Interviewer: What chemical problem does this site pose?

Designer: The target, a carboxymuconolactone decarboxylase-like domain-containing protein from Mucorales, mixes greasy helical surface with polar side chains and exposed loop backbone. A binder must cover the first while satisfying the rest. All structures and binding outcomes here are computed, not measured.

Interviewer: The target sequence is: MTTLNFPQDIPHVYRLVEESIDTSSESEEQKLLDKVQVTMRLREGLLKTFIASGFPKTINALQHLSSATPDEVRAHLTNTPIRSEQSWEEVQDQRERGRALFGKIYERHTHRILNNMHTFYPDLAQAALHQLYGPILSETSVINARETSLVVVAGLMAQDLPDQLRGHVYGAIHNGSTKDELNRVEKLVGLLSSHYQVDYKPPSKL

The starting nanobody, numbered sequentially, is: QVQLVESGGGLVQPGRSLRLSCAASGYNSKFILFAWYRQAPGKQRELVASIINGDGTIYADSVKGRFTISRDNGKNTVYLQMNSLKPEDTAVYYCNVNFTNYWGQGTQVTVSS

The predicted pose of the binder on its target:
Amino acid sequence: MTTLNFPQDIPHVYRLVEESIDTSSESEEQKLLDKVQVTMRLREGLLKTFIASGFPKTINALQHLSSATPDEVRAHLTNTPIRSEQSWEEVQDQRERGRALFGKIYERHTHRILNNMHTFYPDLAQAALHQLYGPILSETSVINARETSLVVVAGLMAQDLPDQLRGHVYGAIHNGSTKDELNRVEKLVGLLSSHYQVDYKPPSKL
Amino acid sequence: QVQLVESGGGLVQPGRSLRLSCAASGYNSKFILFAWYRQAPGKQRELVASIINGDGTIYADSVKGRFTISRDNGKNTVYLQMNSLKPEDTAVYYCNVNFTNYWGQGTQVTVSS
């Protein structure tokens, strides 16, 4: 929805999830905790679409999620960033885990891909590692590396970026995704693209 | 793997206090949400309290005003301060982190005259 620029439907998805929680046999306190948990996961997943959707679409998606979030759930969400940058050591830790994630995604191709980006523009290679992979993609306290890879793959499928998509499909498998999960993501993107009447070119191979 | 070690339980008289601790380690080592659950004999495990990133708290109605959840800033340790204990608080207390299925051994709390 975010990458396709239809963030106004995010509240409908949130309501369906909310109804599913409300019909469970759990205590009201557990239902509230479950809503807080799913809201935290949706916030993080939407932030991670930034790599594929760009900042304006990500802002709009998070605005719609925020508007759909009940006040009692919002009151229990954190008000401080989970990505702490209080010291140089913390920044260096983020950069190191971003480099590690990049290497896990691209494995033996890592050096070649970084060198190519550097050749295009040295700041491109630095921005990819220090601004995207470090702080945004490698943060796994809310959604893990497998789930992060599935979010990125979905965004790339929606934008018809086959070269970037291929790298991240392999990276998703390296982070523990299955081919069945990737096929289900492709079907979902296809269904949403058809629903919104958006031109969609499914990948030739997952 | 995630490891959870609960401590601080014991046998106490009604009206007394206990402080439980949970040390979390392993995978990622950055935990955003901590929760205390309890399970009385013959009953299902139930939520007691949760804390998100050190400030967002949820309490079961049965413990509001008596129990306080807290954590060390920047550490993976969560606490449950249990005041004005009642016999119905008797249970094994478990902690849980980041919506995982990992559970520690628990710590027994017994409130009895």

How would its mutations G56->S and F99->W change predicted engagement?

Designer: They strengthen it. In CDR2, S56 hydrogen-bonds to target H76, which glycine only grazed. In CDR3, W99 keeps phenylalanine's packing against target Q37 and M40 and reaches target L33, hydrogen-bonding to its backbone. Tryptophan's larger ring and NH plausibly suit this mixed surface, though either mutation could be responsible. This mutant becomes the running best.

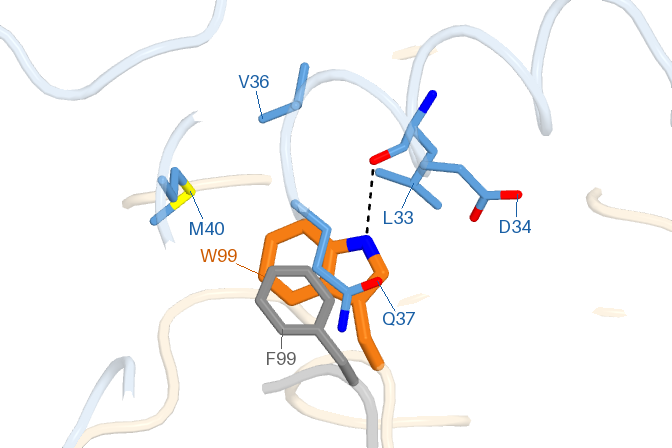
F99->W beside target L33, Q37 and M40, with the old side chain gray, the new orange and target residues blue. Throughout, dashed lines are the polar contacts of just the one model drawn; the text follows the consensus of the predictions, so the two can differ.

Interviewer: Do N53->G, S56->G and T57->I impair predicted binding?

Designer: No, it stays about level. These CDR2 mutations give up position 53's packing on target T78 and serine's hydrogen bond to target H76, while position 57 remains peripheral. Binder I52 gains contact with target V36, perhaps compensating. The running best stands.

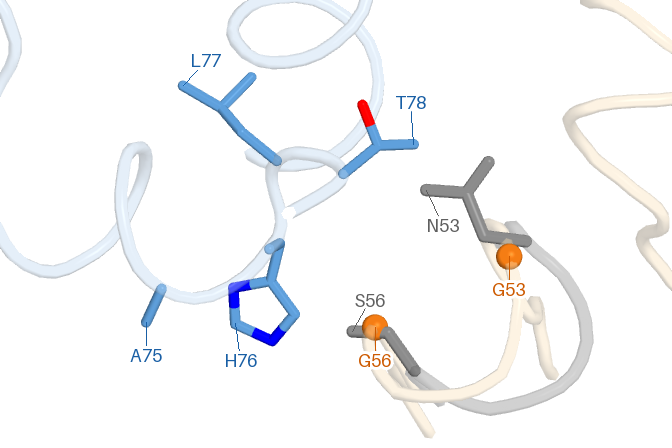
S56->G and N53->G near target H76 and T78.

Interviewer: Should the S50->Y, Y59->K mutant bind worse than the running best?

Designer: Yes, it is predicted to, so it is dropped. In CDR2, Y50 retains serine's contact with target L33 and adds a hydrogen bond to target H76, while K59, like tyrosine, only brushes target E29. These contacts don't explain the decline.

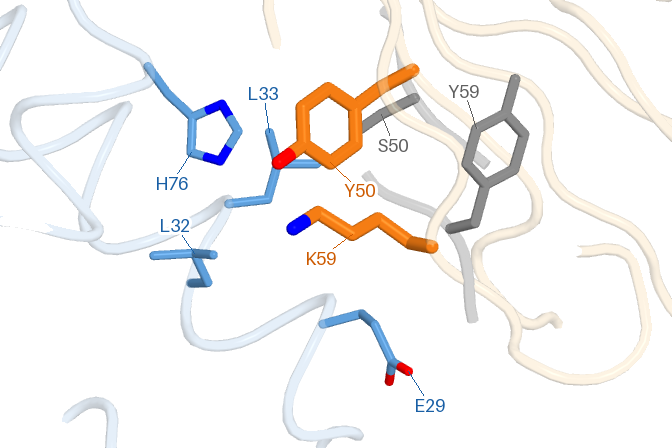
S50->Y and Y59->K near target E29, L33 and H76.

Interviewer: Is the S56->R, Y59->S mutant a stronger binder?

Designer: No, it should bind about as well, and isn't kept. Arginine replaces serine's hydrogen bond to target H76 with packing there and a bond to the backbone of target L77, apparently an even trade. Position 59 still hardly reaches target E29.

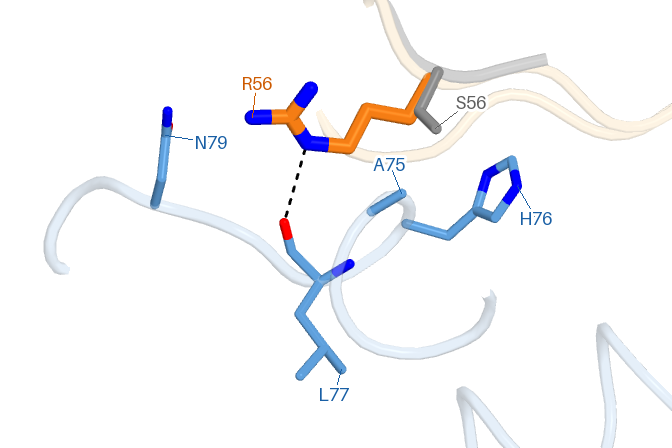
S56->R beside target H76 and L77.

Interviewer: How would N28->E, S29->P and L33->M in CDR1 change engagement?

Designer: They strengthen it in the prediction. Proline gives up serine's hydrogen bonds to target T140 but rests against both T140 and S141, and may stiffen the binder's loop. Position 28 has no lasting contact either way. M33 touches target L33 less than leucine did, while binder I52 gains target V36. No mutation can be credited alone, and all three enter the running best.

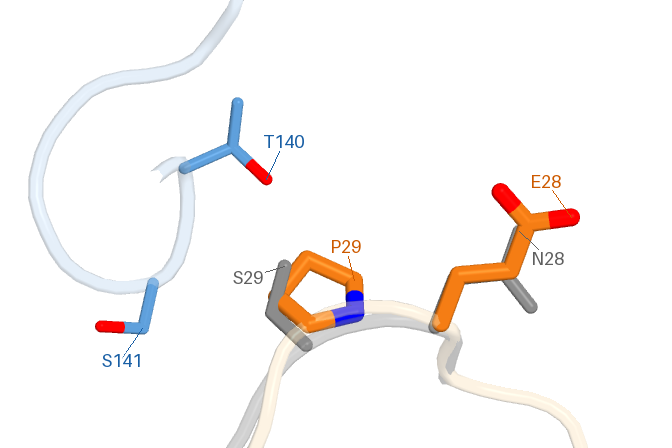
S29->P and N28->E near target T140 and S141.

Interviewer: Do S56->Y and Y59->N impair binding?

Designer: Yes, predicted binding falls sharply. Tyrosine lies against target H76 without serine's hydrogen bond, and position 59 remains marginal to target E29. Since glycine was tolerated at 56, I suspect bulk without a polar partner, beyond the lost bond itself.

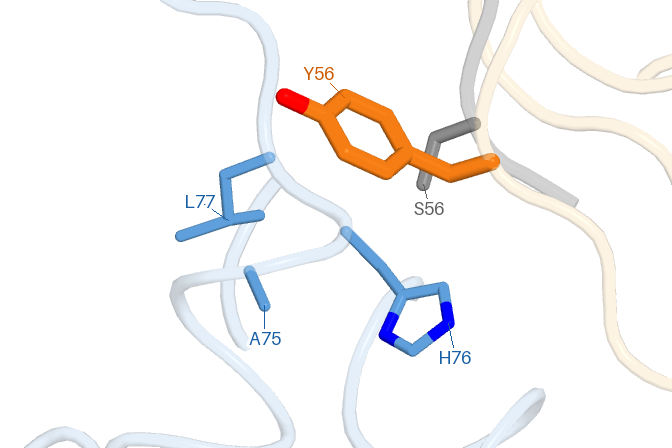
S56->Y beside target H76 and L77.

Interviewer: Should we expect M33->A with S56->L to bind worse than the running best?

Designer: Yes, far worse. Alanine loses methionine's light touch on target L33, and leucine meets target H76 but cannot hydrogen-bond to it. Despite some new contacts elsewhere, binder I32 leaves target M40, binder I52 leaves target L33, and binder K30 loses its salt bridge to target E139. Either mutation could be unsettling the fit.

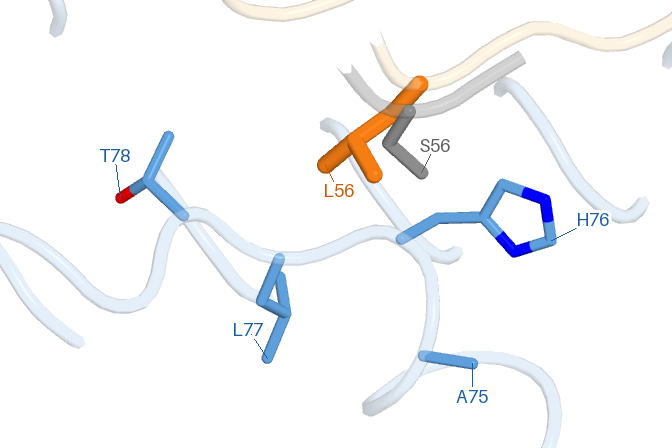
S56->L near target H76, L77 and T78.

Interviewer: Is the K30->R, I58->Y, N98->D mutant stronger?

Designer: No, it is predicted to be much weaker. In CDR1, arginine keeps the salt bridge to target E139, but loses lysine's packing and backbone hydrogen bond at target I82 and approaches the like-charged target R97. In CDR2, Y58 keeps isoleucine's contacts with target E29, L32 and H76 but loses L33. Position 98 in CDR3 stays peripheral. Repulsion and poorer hydrophobic packing may both contribute.

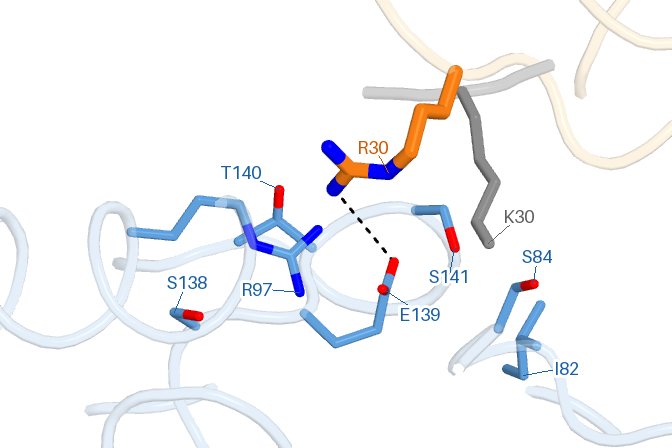
K30->R among target I82, R97 and E139.

Interviewer: What would P29->A with I58->Y do to engagement?

Designer: Weaken it greatly, by the prediction. Alanine keeps only a trace of proline's contact with the target loop, at T140. Y58 again misses target L33, and as in the previous mutant, binder S50 and I52 lose it too. The repetition suggests that the ring shifts CDR2 along the helix.

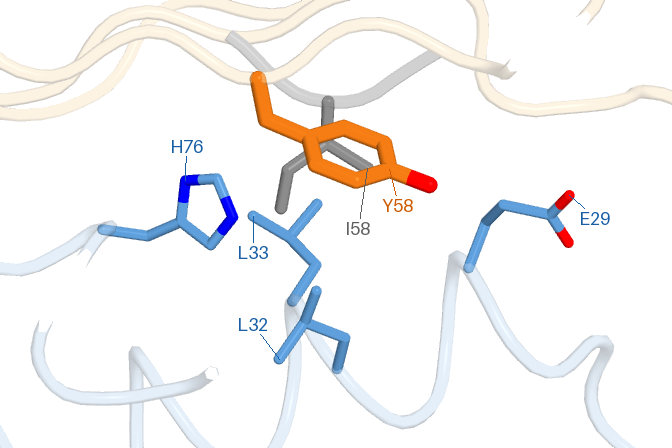
I58->Y beside target E29, L32, L33 and H76.

Interviewer: Do K30->R and S50->D impair binding?

Designer: Yes, severely in the prediction. No reliable pose emerges, so the new contacts are unknown. Lysine was holding target I82 and E139, and serine lay against target L33. Burying a carboxylate against leucine would be costly, though arginine may share the blame.

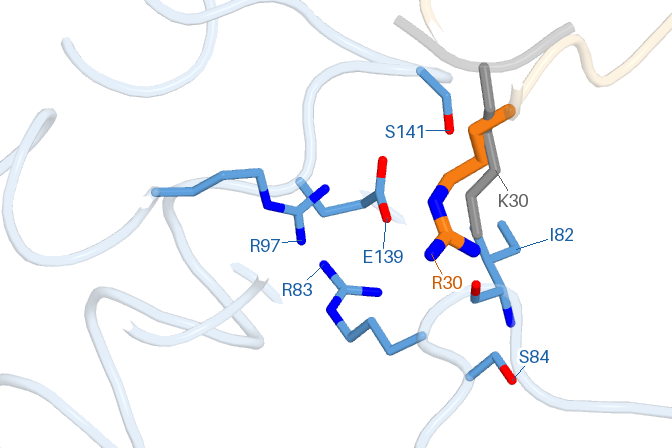
K30->R near target I82, R97 and E139, with the mutant laid onto the earlier design's pose.

Interviewer: Would P29->D, I52->V and I58->T bind worse than the running best?

Designer: Much worse, as modelled. Aspartate preserves proline's packing and adds a hydrogen bond to target T140. But V52 only skims target L33 and V36, where isoleucine sat firmly, and T58 keeps target E29 while losing L32, L33 and H76. Binder S56 also loses its bond to target H76. Smaller side chains probably leave the greasy patch undercovered.

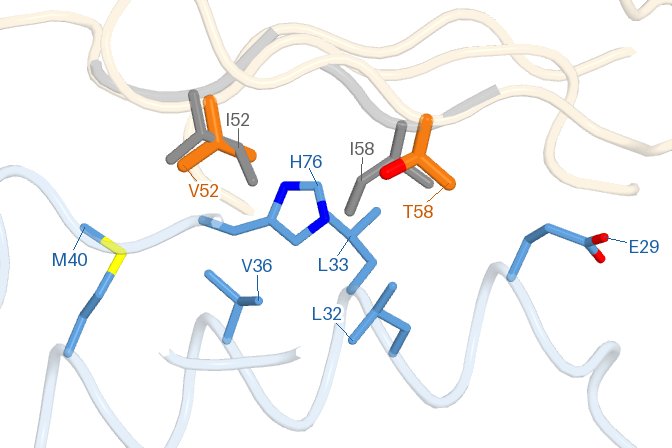
I58->T and I52->V facing target L32, L33, V36 and H76.

Interviewer: Is the M33->D, S50->D mutant a stronger binder?

Designer: No, it is predicted to be far weaker, with no trustworthy placement. Both original residues bordered target L33, methionine only lightly. Acids there would presumably shed water without finding a compensating partner.

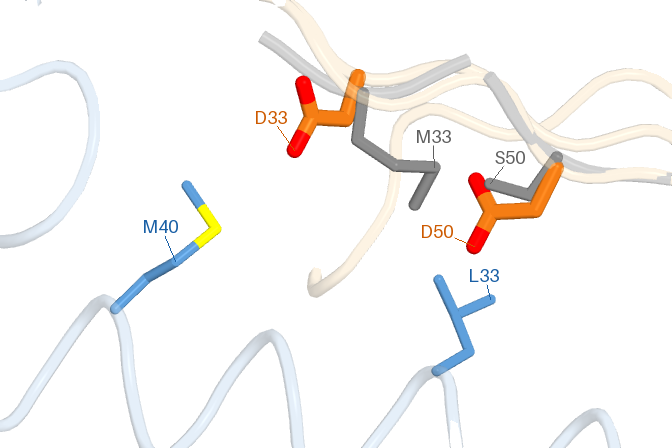
M33->D and S50->D near target L33 and M40, with the mutant overlaid on the earlier design's pose.

Interviewer: How would I32->S and S56->M change engagement?

Designer: Predicted engagement drops steeply. In CDR1, serine scarcely reaches target M40 and S141, which isoleucine covered. M56 spreads over target H76, L77 and T78 but lacks the hydrogen bond. This echoes tyrosine and leucine at 56, although each came with another mutation.

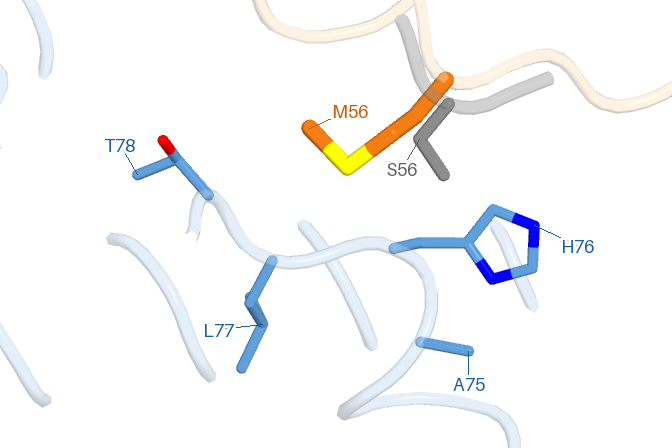
S56->M beside target H76, L77 and T78.

Interviewer: Do S50->D and N53->L impair binding?

Designer: Yes, heavily, and the prediction gives no dependable pose. The original residues lay against target L33 and T78, respectively. Aspartate at 50 is common to every mutant that loses its pose, making it the likely cause and leaving leucine hard to judge.

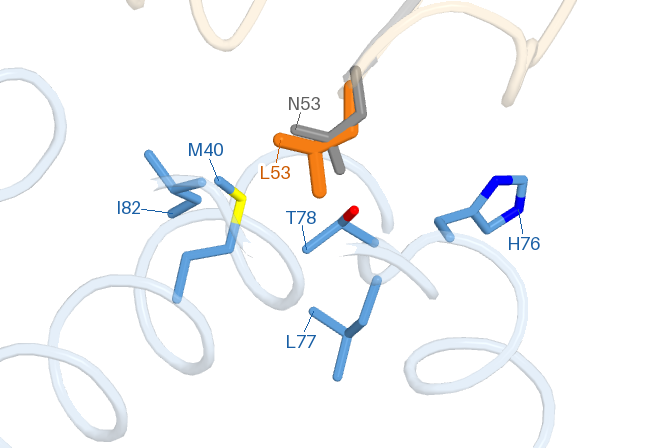
N53->L near target H76 and T78, with the mutant superimposed on the earlier design's pose.

Interviewer: Should F31->I with N53->S bind worse than the running best?

Designer: No, it is expected to bind better, and both are kept. Neither residue at 31 in CDR1 holds a target contact, and S53 rests on target T78 as asparagine did. Binder N98 gains a hydrogen bond to the backbone of target S141, while binder K30 loses its salt bridge to target E139. The contacts offer no clear explanation.

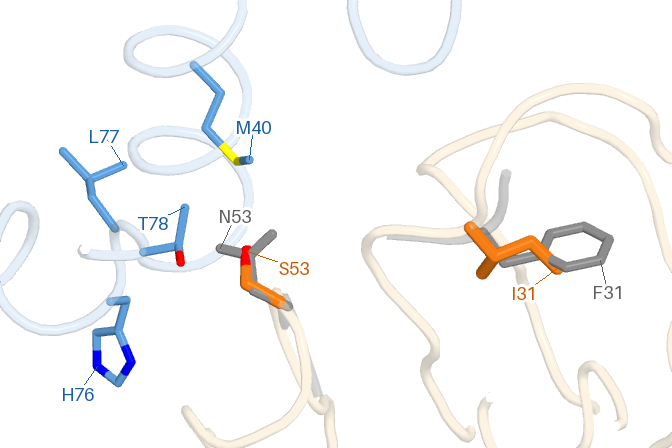
N53->S and F31->I near target M40, H76 and T78.

Interviewer: Which design comes out best overall?

Designer: That one, carrying N28->E, S29->P, F31->I, L33->M, N53->S, G56->S and F99->W. It is predicted to bind far better than the start, with a confidently modelled interface.

Its sequence is: QVQLVESGGGLVQPGRSLRLSCAASGYEPKIIMFAWYRQAPGKQRELVASIISGDSTIYADSVKGRFTISRDNGKNTVYLQMNSLKPEDTAVYYCNVNWTNYWGQGTQVTVSS

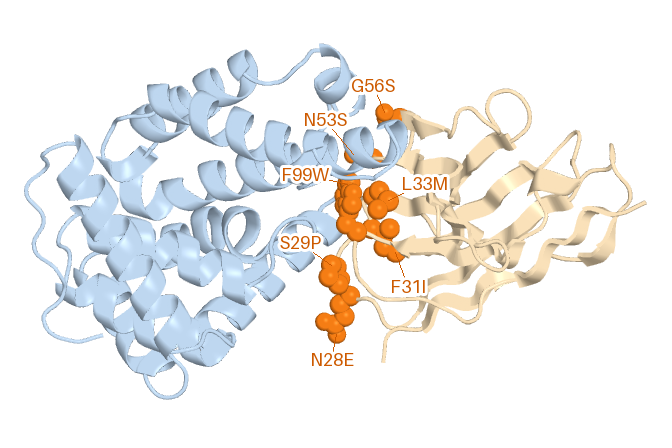
The final complex, with the target pale blue, the binder pale orange and side chains that differ from the start as orange spheres.

Interviewer: What does this target want from a binder?

Designer: The predictions favor hydrophobic cover over target L32, L33, V36 and M40, supplied by isoleucines at binder 32, 52 and 58 and tryptophan at 99. Framework L47 adds to that cover, and framework Y37 hydrogen-bonds to target Q30. Around it, they favor small serines at binder 50, 53 and 56, facing target L33, T78 and H76, though 56 also accommodates glycine or arginine. Along the target's loops, they favor binder P29 near T140, with binder K30 and N98 bonding to the backbones of I82 and S141.

Because mutations come in groups, the warnings are inferences. The predictions argue most consistently against aspartate at binder 50, bulky uncharged residues at 56 and tyrosine at 58, and more tentatively against arginine at 30 or shrinking the isoleucines.